The target is the cold shock protein CspA from Rhodobacterales: MPSGTVKWFNTTKGYGFIEPDEGGKDVFVHISQVERSGLTGLSDNMKVGYELTEGRDGRQMAGDIRPL

The starting binder is an antibody Fv, with VH and VL domains: VH: QVQLVQSGSEVKKPGASVTVSCKASGYTFTDYFIHWVRQAPGQGLEWIGWINPEYNVANYGQKFEDRVSMTRETSISTAYMELRSLRSDDTAVYYCLTTTQSSSDYIAYWGQGTLVTVSS VL: DIQMTQSPSTLSASVGDRVTITCRASQTVNSYLAWYQQKPGKAPNILIYKASNLYNGVPARFSGGGSGTEFTLTISGLQPDDFATYYCQQDKSGRLTFGQGTKVEIK

The predicted pose of the binder on its target:
């Protein structure tokens, strides 16, 4: 199960990035996935579990986001 | 052998616009942010903004929000920064910079710089 | 935005000296802090990433320390090649900010 730390999330712009615990590039997260996960937003430094999913254009992003 | 190669120097008049290009090679262009940073003569480094080439999203410094546009063309691994409504205090060397800090594939390379001179 | 303040602004030292440069952030940047070296007429080069990790190919005499709001760059046994300007940079907030720079001069 992928996990990481929210580096930053901008509610106004509707996106942010998660630093994966296993390394690699930062994982994009869109507010639509945050809302589909039952959350109103993400806080900086928040620990989360997530799954890699595909956005509208087939590019990967975080989904099924769970606070840890 | 990561390389960021920027377009050549420019001389502009106040009120004009300039576009600086930054062509990347030696890594997967879409995996990392491209930042733009400038340095006026004898001054420190000033961040202008970044673009994430994969998602085509950009974030600009507050000072530049109204005057800057950052774009990219992924098919040629090239990022662009347009600065509009130039003034003499925009005279600086403009750098592109790719960064990652957190993973086994970290990159922190700077382009060679592009001198933009704004004079009447 | 997170303000980064370096001290000192200028530092005079001799070859062989141990020098320390301090960087203070206006709010926590956790460990999202990098150090760069710049020589006149050239682009900066990274030295340290994530506060304390030595970038590949950088001499071991460079080291980074600190977290949160207080960070240091230390050069142990200053060499002629190390006379340059040094910048800290945070990337915690999704908006980069640089310190104003520290010029390390001979003597």
């Amino acid at each position: 199960m992928p996990s990481g730390t929210v580096k930053w999330f901008n509610t106004t712009k509707g996106y942010g990035f998660i630093e994966p615990d296993e390394g690699g590039k930062d994982v994009f997260v869109h507010i639509s996935q945050v809302e589909r996960s039952g959350l109103t937003g993400l806080s900086d430094n928040m620990k989360v579990g997530y799954e890699l999913t595909e956005g509208r254009d087939g590019r990967q992003m975080a989904g099924d986001i769970r606070p840890l | 052998q990561v390389q960021l190669v920027q377009s050549g120097s420019e001389v502009k008049k106040p009120g004009a616009s300039v576009t600086v290009s930054c062509k990347a090679s030696g890594y997967t262009f879409t995996d990392y942010f491209i930042h733009w940073v400038r340095q006026a003569p004898g001054q420190g480094l000033e961040w202008i903004g970044w673009i994430n080439p994969e998602y085509n999203v950009a974030n600009y410094g507050q000072k530049f929000e109204d005057r800057v546009s950052m774009t990219r063309e992924t098919s040629i691994s090239t990022a662009y920064m347009e600065l509009r409504s130039l003034r003499s205090d925009d005279t600086a060397v403009y750098y592109c910079l790719t960064t990652t800090q957190s993973s086994s594939d970290y990159i922190a390379y700077w382009g060679q710089g592009t001198l933009v001179t704004v004079s009447s | 935005d997170i303000q980064m303040t370096q001290s000192p602004s200028t530092l005079s030292a001799s070859v062989g000296d141990r020098v320390t440069i301090t960087c203070r952030a206006s709010q926590t940047v956790n460990s999202y802090l990098a150090w760069y070296q710049q020589k006149p007429g050239k682009a900066p080069n990274i030295l340290i990433y994530k506060a304390s990790n030595l970038y590949n190919g950088v001499p071991a005499r460079f080291s980074g320390g600190g977290s949160g709001t207080e960070f240091t760059l230390t050069i142990s046994g200053l060499q002629p090649d190390d006379f340059a300007t040094y910048y800290c940079q945070q990337d915690k907030s999704g908006r980069l900010t640089f310190g104003q720079g520290t010029k390390v001069e001979i003597k």

Each chain is numbered sequentially, without an antibody numbering scheme. Binder residues are labelled VH or VL, and unlabelled residues are the target's. Every structure and binding effect described here is computed, not measured.

The site spans strands bearing the aromatic Trp8, Tyr15, Phe17 and Phe28 and the charged Lys7, Glu19 and Arg59, with nearby loops supplying Gly24, Lys25, Asp26, Asp44 and Asn45. At the start, VH covers the aromatic rings and reaches Lys25 and Arg59, while VL engages Lys7, Glu19, Asp44 and Asn45. Each variant is built on, and compared with, the parent sequence, meaning the best design so far.

## Variant 1: VH F33I + S104M, VL N30S

VH Phe33 rests on Phe17, VH Ser104 grazes Gly24, and VL Asn30 hydrogen-bonds to Asn45. Against the target, these swaps make for a far worse predicted binder. The model cannot place the antibody reliably. Losing the ring-to-ring contact may matter, but no swap is tested alone.

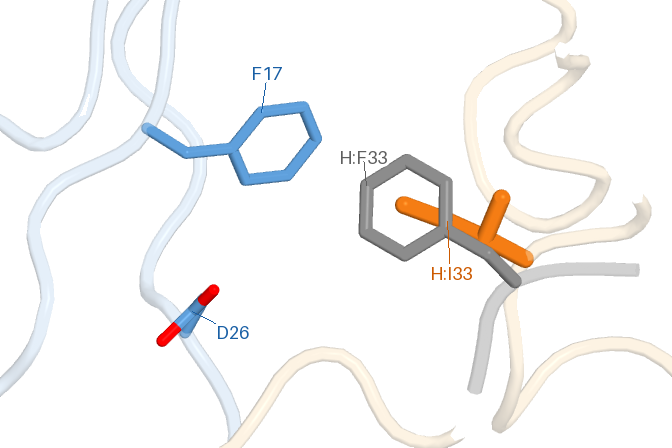
VH F33I beside Phe17 and Asp26, with the old side chain in gray, the new one in orange and target residues in blue. In every panel, a dashed line is a polar contact in that particular model; a bond that most other predictions lack is treated as absent in the text.

## Variant 2: VH N52L

VH Asn52, in CDR-H2, only brushes Phe17. From what the model says, N52L likely enhances binding. Leucine settles against the ring, and VH Ser102 gains a hydrogen bond to the Gly24 backbone. A nonpolar side chain probably suits this aromatic surface better than an amide, which is costly to strip of water. This becomes the parent sequence.

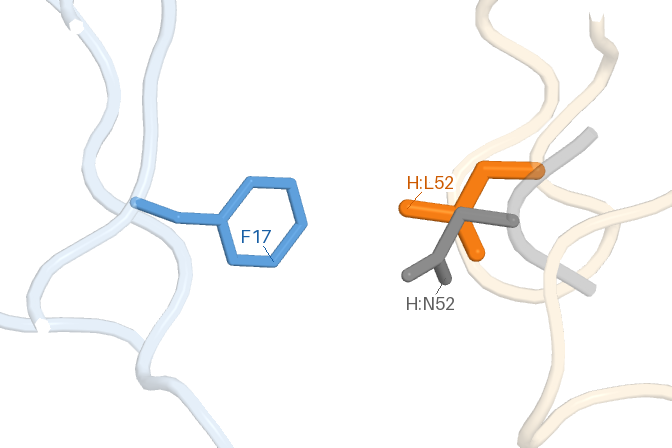
VH N52L beside Phe17.

## Variant 3: VH V57F + S102L + S104Y, VL Y32A

VH Val57 contacts Tyr15, VH Ser102 bonds to the Gly24 backbone, and VH Ser104 skims Gly24. VL Tyr32 lies against Lys7 and Glu19, hydrogen-bonding to the latter. Incorporating these swaps is predicted to reduce affinity sharply. No dependable arrangement emerges. The larger VH side chains could crowd the interface, or the missing VL ring could leave a gap.

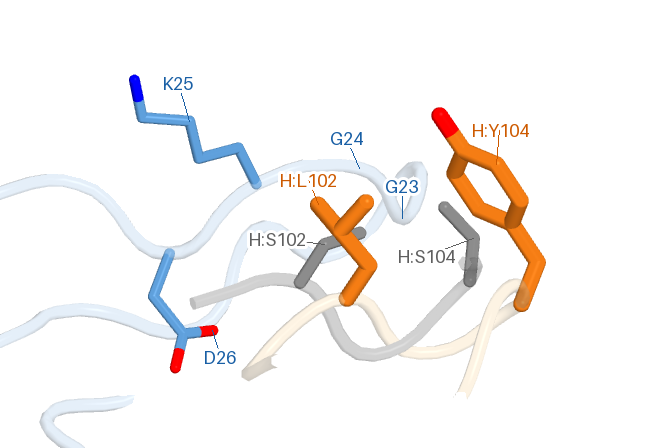
VH S102L + S104Y beside Gly23, Gly24, Lys25 and Asp26.

## Variant 4: VH E54D + S104Y, VL Y32K + D91G

VH Glu54 forms a salt bridge with Lys25 and contacts Arg59, while VH Ser104 grazes Gly24. VL Tyr32 touches Lys7 and Glu19, and VL Asp91 holds Lys7 by a salt bridge and a backbone hydrogen bond. The combination makes for a much worse modelled binder. Its position on the target is uncertain. Removing an acid and adding a lysine near Lys7 may create repulsion.

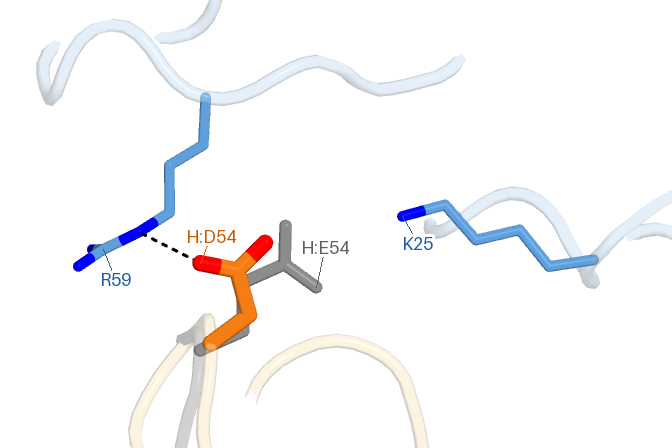
VH E54D beside Lys25 and Arg59.

## Variant 5: VH D31W + A58V + Q101E

VH Asp31 pairs with Lys25, and the VH Ala58 backbone bonds to Tyr15. VH Gln101 leans on Lys25 and shares a backbone hydrogen bond with Asp26. By the model's account, these swaps likely diminish binding. VH Trp31 trades the salt bridge for a backbone bond to Arg59, and VH Val58 keeps the Tyr15 bond. VH Glu101 pairs with Lys7 but sits close to the negative Asp26, which may offset that gain.

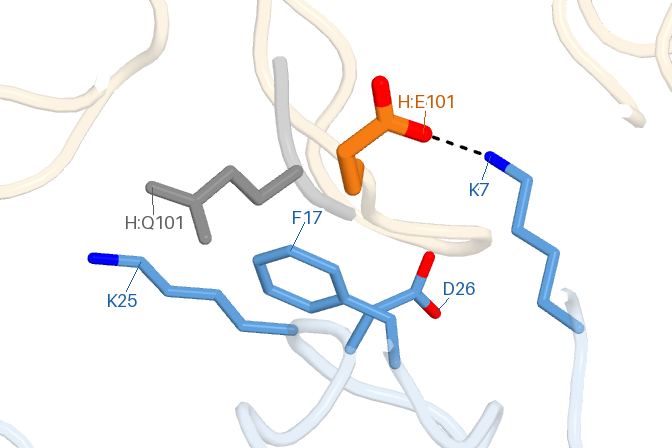
VH Q101E among Lys7, Phe17, Lys25 and Asp26.

## Variant 6: VH V57I + S102N + S104R

VH Val57 touches Tyr15, while VH Ser102 bonds to Gly24 and VH Ser104 brushes it. Incorporating these swaps is expected to boost affinity. VH Ile57 reaches Phe28 as well as Tyr15, and VH Asn102 lies along Gly24 and Lys25. VH Arg104 pairs with Glu19, bonds to the Asp21 backbone and rests on Gly23. Broader coverage and a well-matched charge plausibly outweigh the loss of the VH Ala58 bond to Tyr15. The whole set enters the parent sequence.

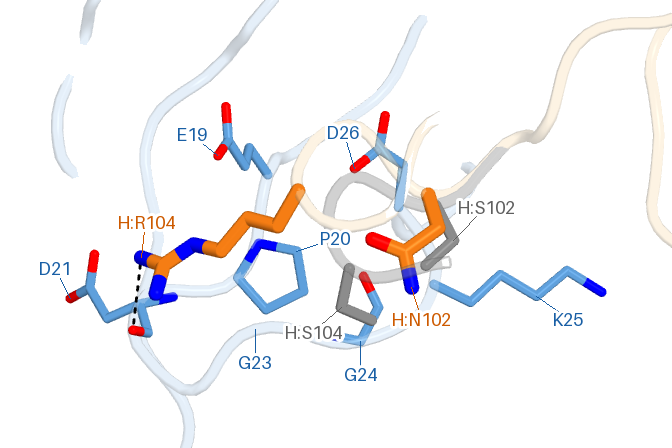
VH S102N + S104R near Glu19, Asp21, Gly23, Gly24 and Lys25.

## Variant 7: VL G94P

VL Gly94, in CDR-L3, makes only glancing contact with Trp8. Against the target, G94P makes for a worse predicted binder. Proline does sit against Trp8, and VH Asn59 gains a hydrogen bond to Lys13, so the contacts do not explain the decline.

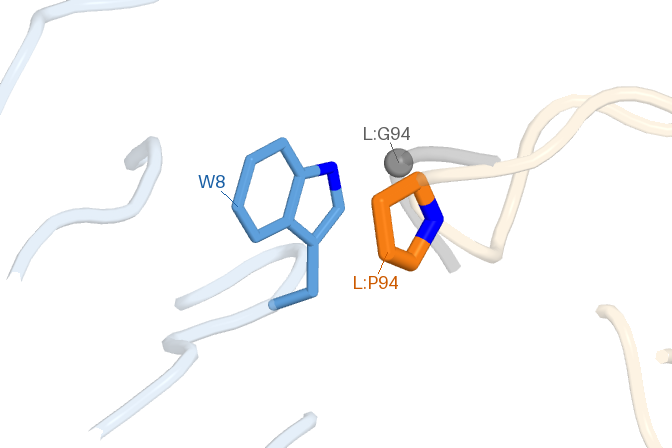
VL G94P beside Trp8.

## Variant 8: VH L52M, VL N30F + D91G

VH Leu52 covers Phe17, VL Asn30 bonds to Asn45, and VL Asp91 holds Lys7. The model suggests that these swaps likely diminish binding. VH Met52 still covers Phe17, but VL Phe30 meets Asn45 without a hydrogen bond, and VL Gly91 loses Lys7. Although VH Asp105 picks up Lys7, CDR-H3 gives up contacts with Gly23, Gly24 and Asp26. That loosening may contribute.

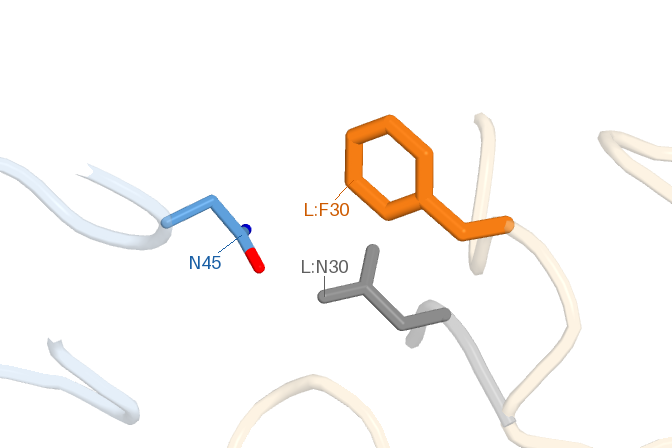
VL N30F beside Asn45.

## Variant 9: VH D31E + N102R + S103T, VL S93N

VH Asp31 pairs with Lys25, and VH Asn102 lines Gly24 and Lys25. VH Ser103 bonds to Lys7 and Asp26 and touches Glu19, while VL Ser93 skims Trp8. Incorporating these swaps is predicted to reduce affinity. VH Arg102 and VL Asn93 keep similar contacts, but VH Glu31 loses the salt bridge and VH Thr103 has no lasting partner. The VH Gln101 backbone bond to Asp26 also goes. Even conservative swaps can apparently upset polar geometry.

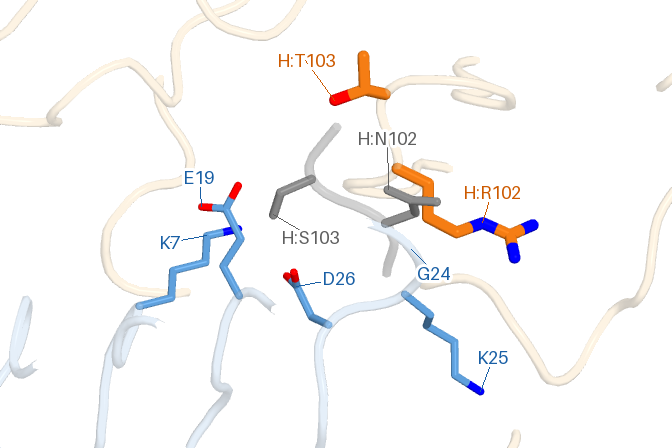
VH N102R + S103T near Lys7, Glu19, Gly24, Lys25 and Asp26.

## Variant 10: VH N56D + Q101R + S103Y, VL N30R

VH Asn56 has no regular partner, and VH Gln101 contacts Lys25 and Asp26. VH Ser103 bonds to Lys7 and Asp26, and VL Asn30 to Asn45. Together, the swaps make for a better predicted binder.

VH Arg101 stretches across Phe17, Lys25 and Asp26, adding a hydrogen bond to the Asp26 backbone. VH Tyr103 bonds to Lys7, VL Arg30 pairs with Glu19, and VH Asp56 just reaches Arg59. The gains seem to outweigh placing a positive charge near Lys25 and losing the salt bridges of VH Asp31 and VL Asp91. This is the new parent sequence.

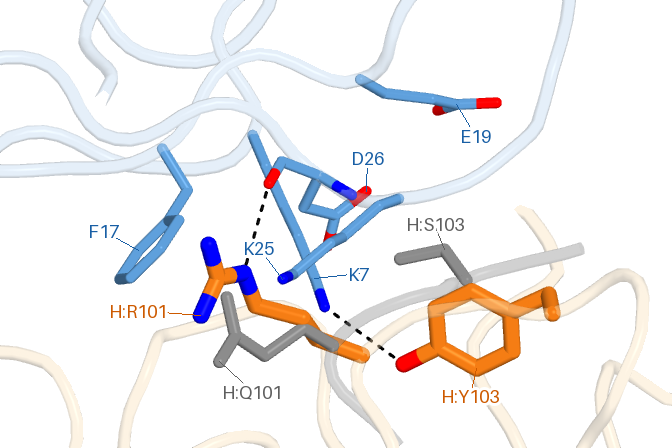
VH Q101R + S103Y among Lys7, Phe17, Glu19, Lys25 and Asp26.

## Variant 11: VH R101Q + Y103S + R104S

These swaps restore starting residues in CDR-H3. VH Arg101 spans Phe17, Lys25 and Asp26, VH Tyr103 bonds to Lys7, and VH Arg104 now bonds to the Glu22 backbone. From what the model says, reverting likely diminishes binding. VH Gln101 touches only Asp26, and neither serine holds a contact. The longer side chains appear to help as a group.

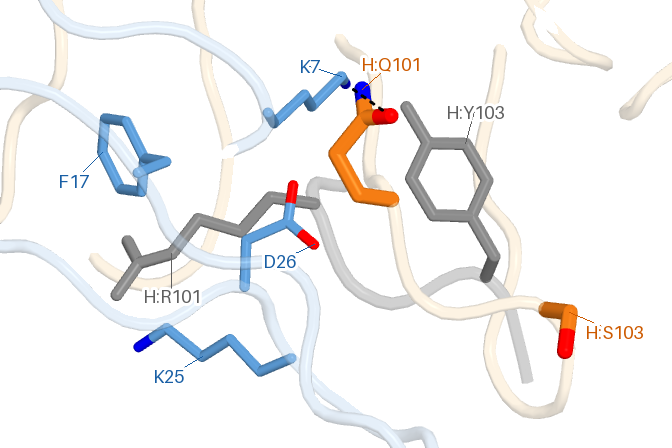
VH R101Q + Y103S near Lys7, Phe17, Lys25 and Asp26.

## Variant 12: VL K92E

VL Lys92 lies along Lys7, hydrogen-bonding to its backbone and to Asn45. Incorporating K92E is expected to reduce affinity greatly. Glutamate loses those contacts and brings negative charge close to Asp44. VL Arg30 also leaves Glu19, and the regained salt bridges of VH Asp31 and VL Asp91 do not compensate. This lone swap implicates the position directly, probably through both repulsion and lost bonds.

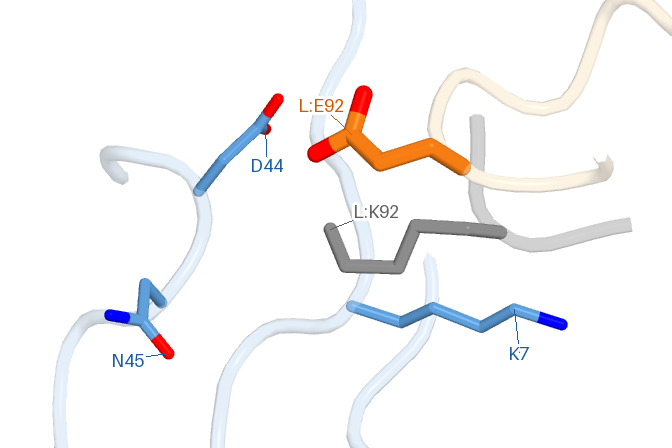
VL K92E near Lys7, Asp44 and Asn45.

## Variant 13: VH R101Y + N102Q, VL K50H

VH Arg101 spans Phe17, Lys25 and Asp26, VH Asn102 lines Gly24 and Lys25, and VL Lys50 pairs with Glu19. Against the target, this set makes for a far worse modelled binder. VH Gln102 keeps its contacts, but VH Tyr101 loses Phe17 and the hydrogen bonds to Asp26. VL His50, shorter and mostly neutral, lets go of Glu19. Either loss could be responsible.

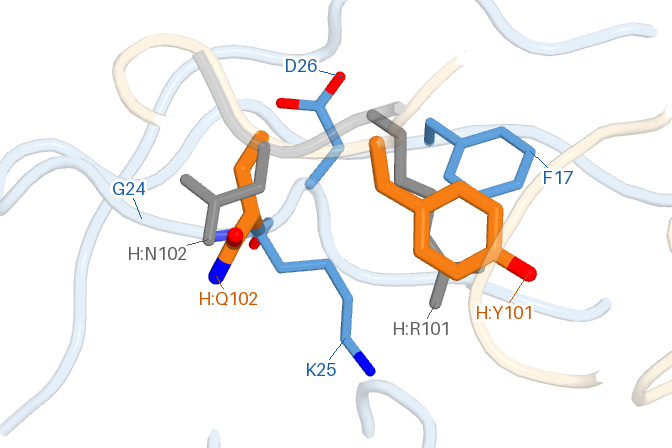
VH R101Y + N102Q near Phe17, Gly24, Lys25 and Asp26.

## Variant 14: VH D31W + L52A + I57V + R101G

VH Asp31 now only grazes Lys25. VH Leu52 covers Phe17, VH Ile57 meets Tyr15 and Phe28, and VH Arg101 reaches Phe17, Lys25 and Asp26. According to the model, these swaps likely diminish binding severely. No trustworthy complex results, perhaps because shrinking several side chains uncovers the aromatic surface.

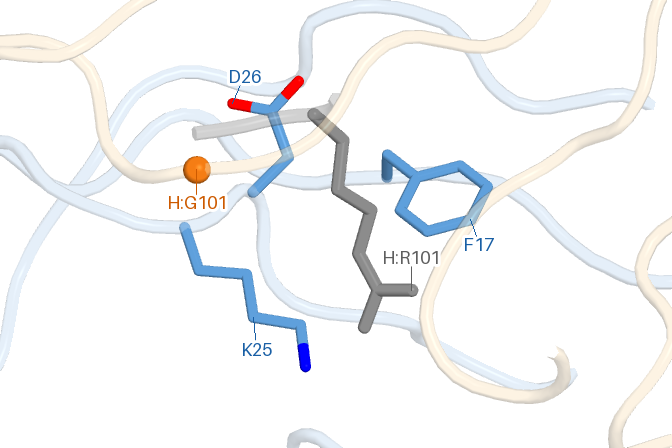
VH R101G near Phe17, Lys25 and Asp26, with the variant laid onto the parent's pose.

## Variant 15: VH E54D + N102R + Y106F, VL R30Y

VH Glu54 engages Lys25 and Arg59, VH Asn102 lines Gly24 and Lys25, VH Tyr106 has no steady partner, and VL Arg30 pairs with Glu19. Incorporating these swaps is predicted to reduce affinity steeply. The model finds no convincing placement. Removing the Glu19 partner is one possible cause, but the swaps cannot be separated.

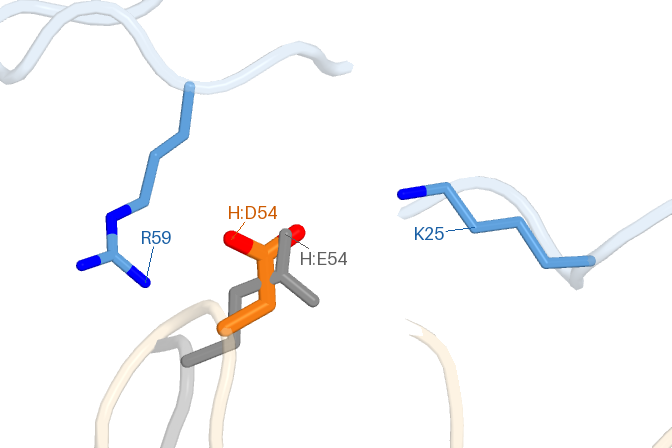
VH E54D near Lys25 and Arg59.

## Variant 16: VH L52V + E54K + I57P + A58P

In CDR-H2, VH Leu52 covers Phe17, VH Glu54 engages Lys25 and Arg59, and VH Ile57 meets Tyr15 and Phe28. The VH Ala58 backbone again bonds to Tyr15. These swaps make for a much worse predicted binder. The binding mode is unresolved. Adjacent prolines may distort the backbone, and a lysine would face positive neighbours.

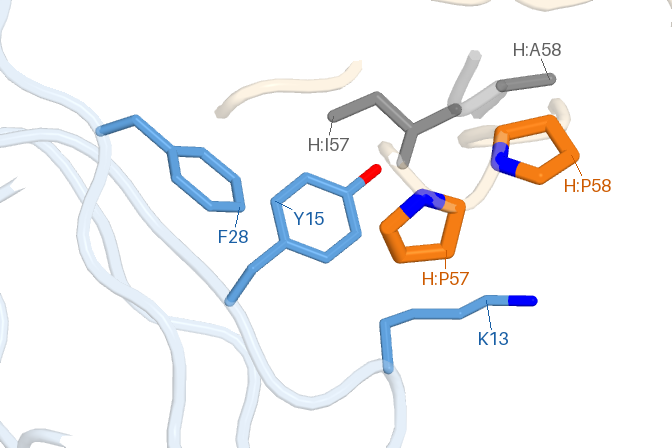
VH I57P + A58P near Lys13, Tyr15 and Phe28.

## Variant 17: VH E54D, VL Y32F + G94P

VH Glu54 engages Lys25 and Arg59, VL Tyr32 touches Lys7 and bonds to Glu19, and VL Gly94 skims Trp8. From what the model says, this combination likely enhances binding.

VL Phe32 lies against Lys7 and Glu19, and VL Pro94 against Trp8. VH Asp54 only brushes Arg59, but VH Asp31 resumes pairing with Lys25. VH Asn59 bonds to Lys13, and VH Tyr103 gains a backbone bond to Gly24. Since VL G94P fared worse alone on an earlier parent, and VH E54D appeared in far worse variants, their effects may depend on context. All these swaps are kept.

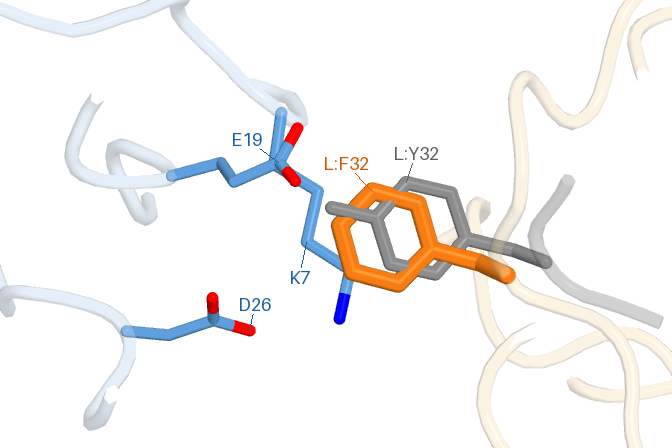
VL Y32F near Lys7, Glu19 and Asp26.

## The resulting design

Variant 17 is the best overall, with a confidently modelled interface and far better predicted binding than the start. It carries VH N52L + E54D + N56D + V57I + Q101R + S102N + S103Y + S104R and VL N30R + Y32F + G94P.

Its sequence is: VH: QVQLVQSGSEVKKPGASVTVSCKASGYTFTDYFIHWVRQAPGQGLEWIGWILPDYDIANYGQKFEDRVSMTRETSISTAYMELRSLRSDDTAVYYCLTTTRNYRDYIAYWGQGTLVTVSS VL: DIQMTQSPSTLSASVGDRVTITCRASQTVRSFLAWYQQKPGKAPNILIYKASNLYNGVPARFSGGGSGTEFTLTISGLQPDDFATYYCQQDKSPRLTFGQGTKVEIK

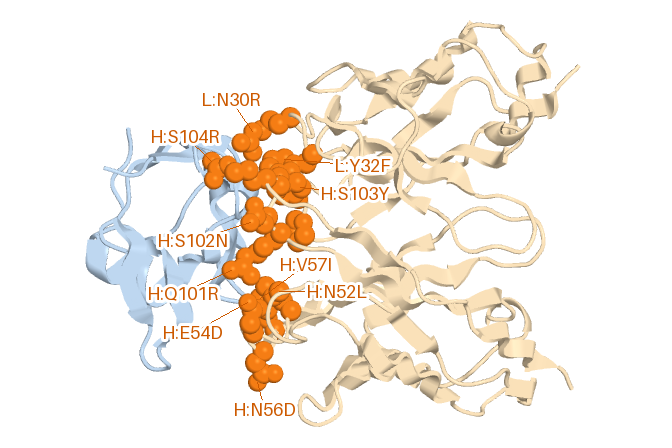
The final complex, with the target in pale blue, the binder in pale orange and side chains that differ from the start as orange spheres.

## What this target wants

The predictions favor nonpolar cover for the target's rings: VH Phe33 and Leu52 on Phe17, VH Ile57 on Tyr15, VH Tyr55 on Phe28, and VH Trp50 on Trp8. In CDR-H3, they favor VH Arg101, Asn102, Tyr103 and Arg104 together, following the loop from Glu22 to Asp26 and reaching Phe17 and Lys7.

Around this core, they favor positive VL Arg30 and Lys50 for Glu19, an acid such as VH Asp31 for Lys25, an aromatic ring at VL 32, and VL Lys92 beside Lys7 and Asn45. Only VH Leu52 and VL Lys92 are supported by single swaps; the other preferences rest on combinations or modelled contacts.

Above all, the predictions argue against an acid at VL 92, near Asp44. More tentatively, they discourage an acid at VH 101, smaller side chains over the aromatic patch, consecutive prolines in CDR-H2, and removing the positive partners of Glu19.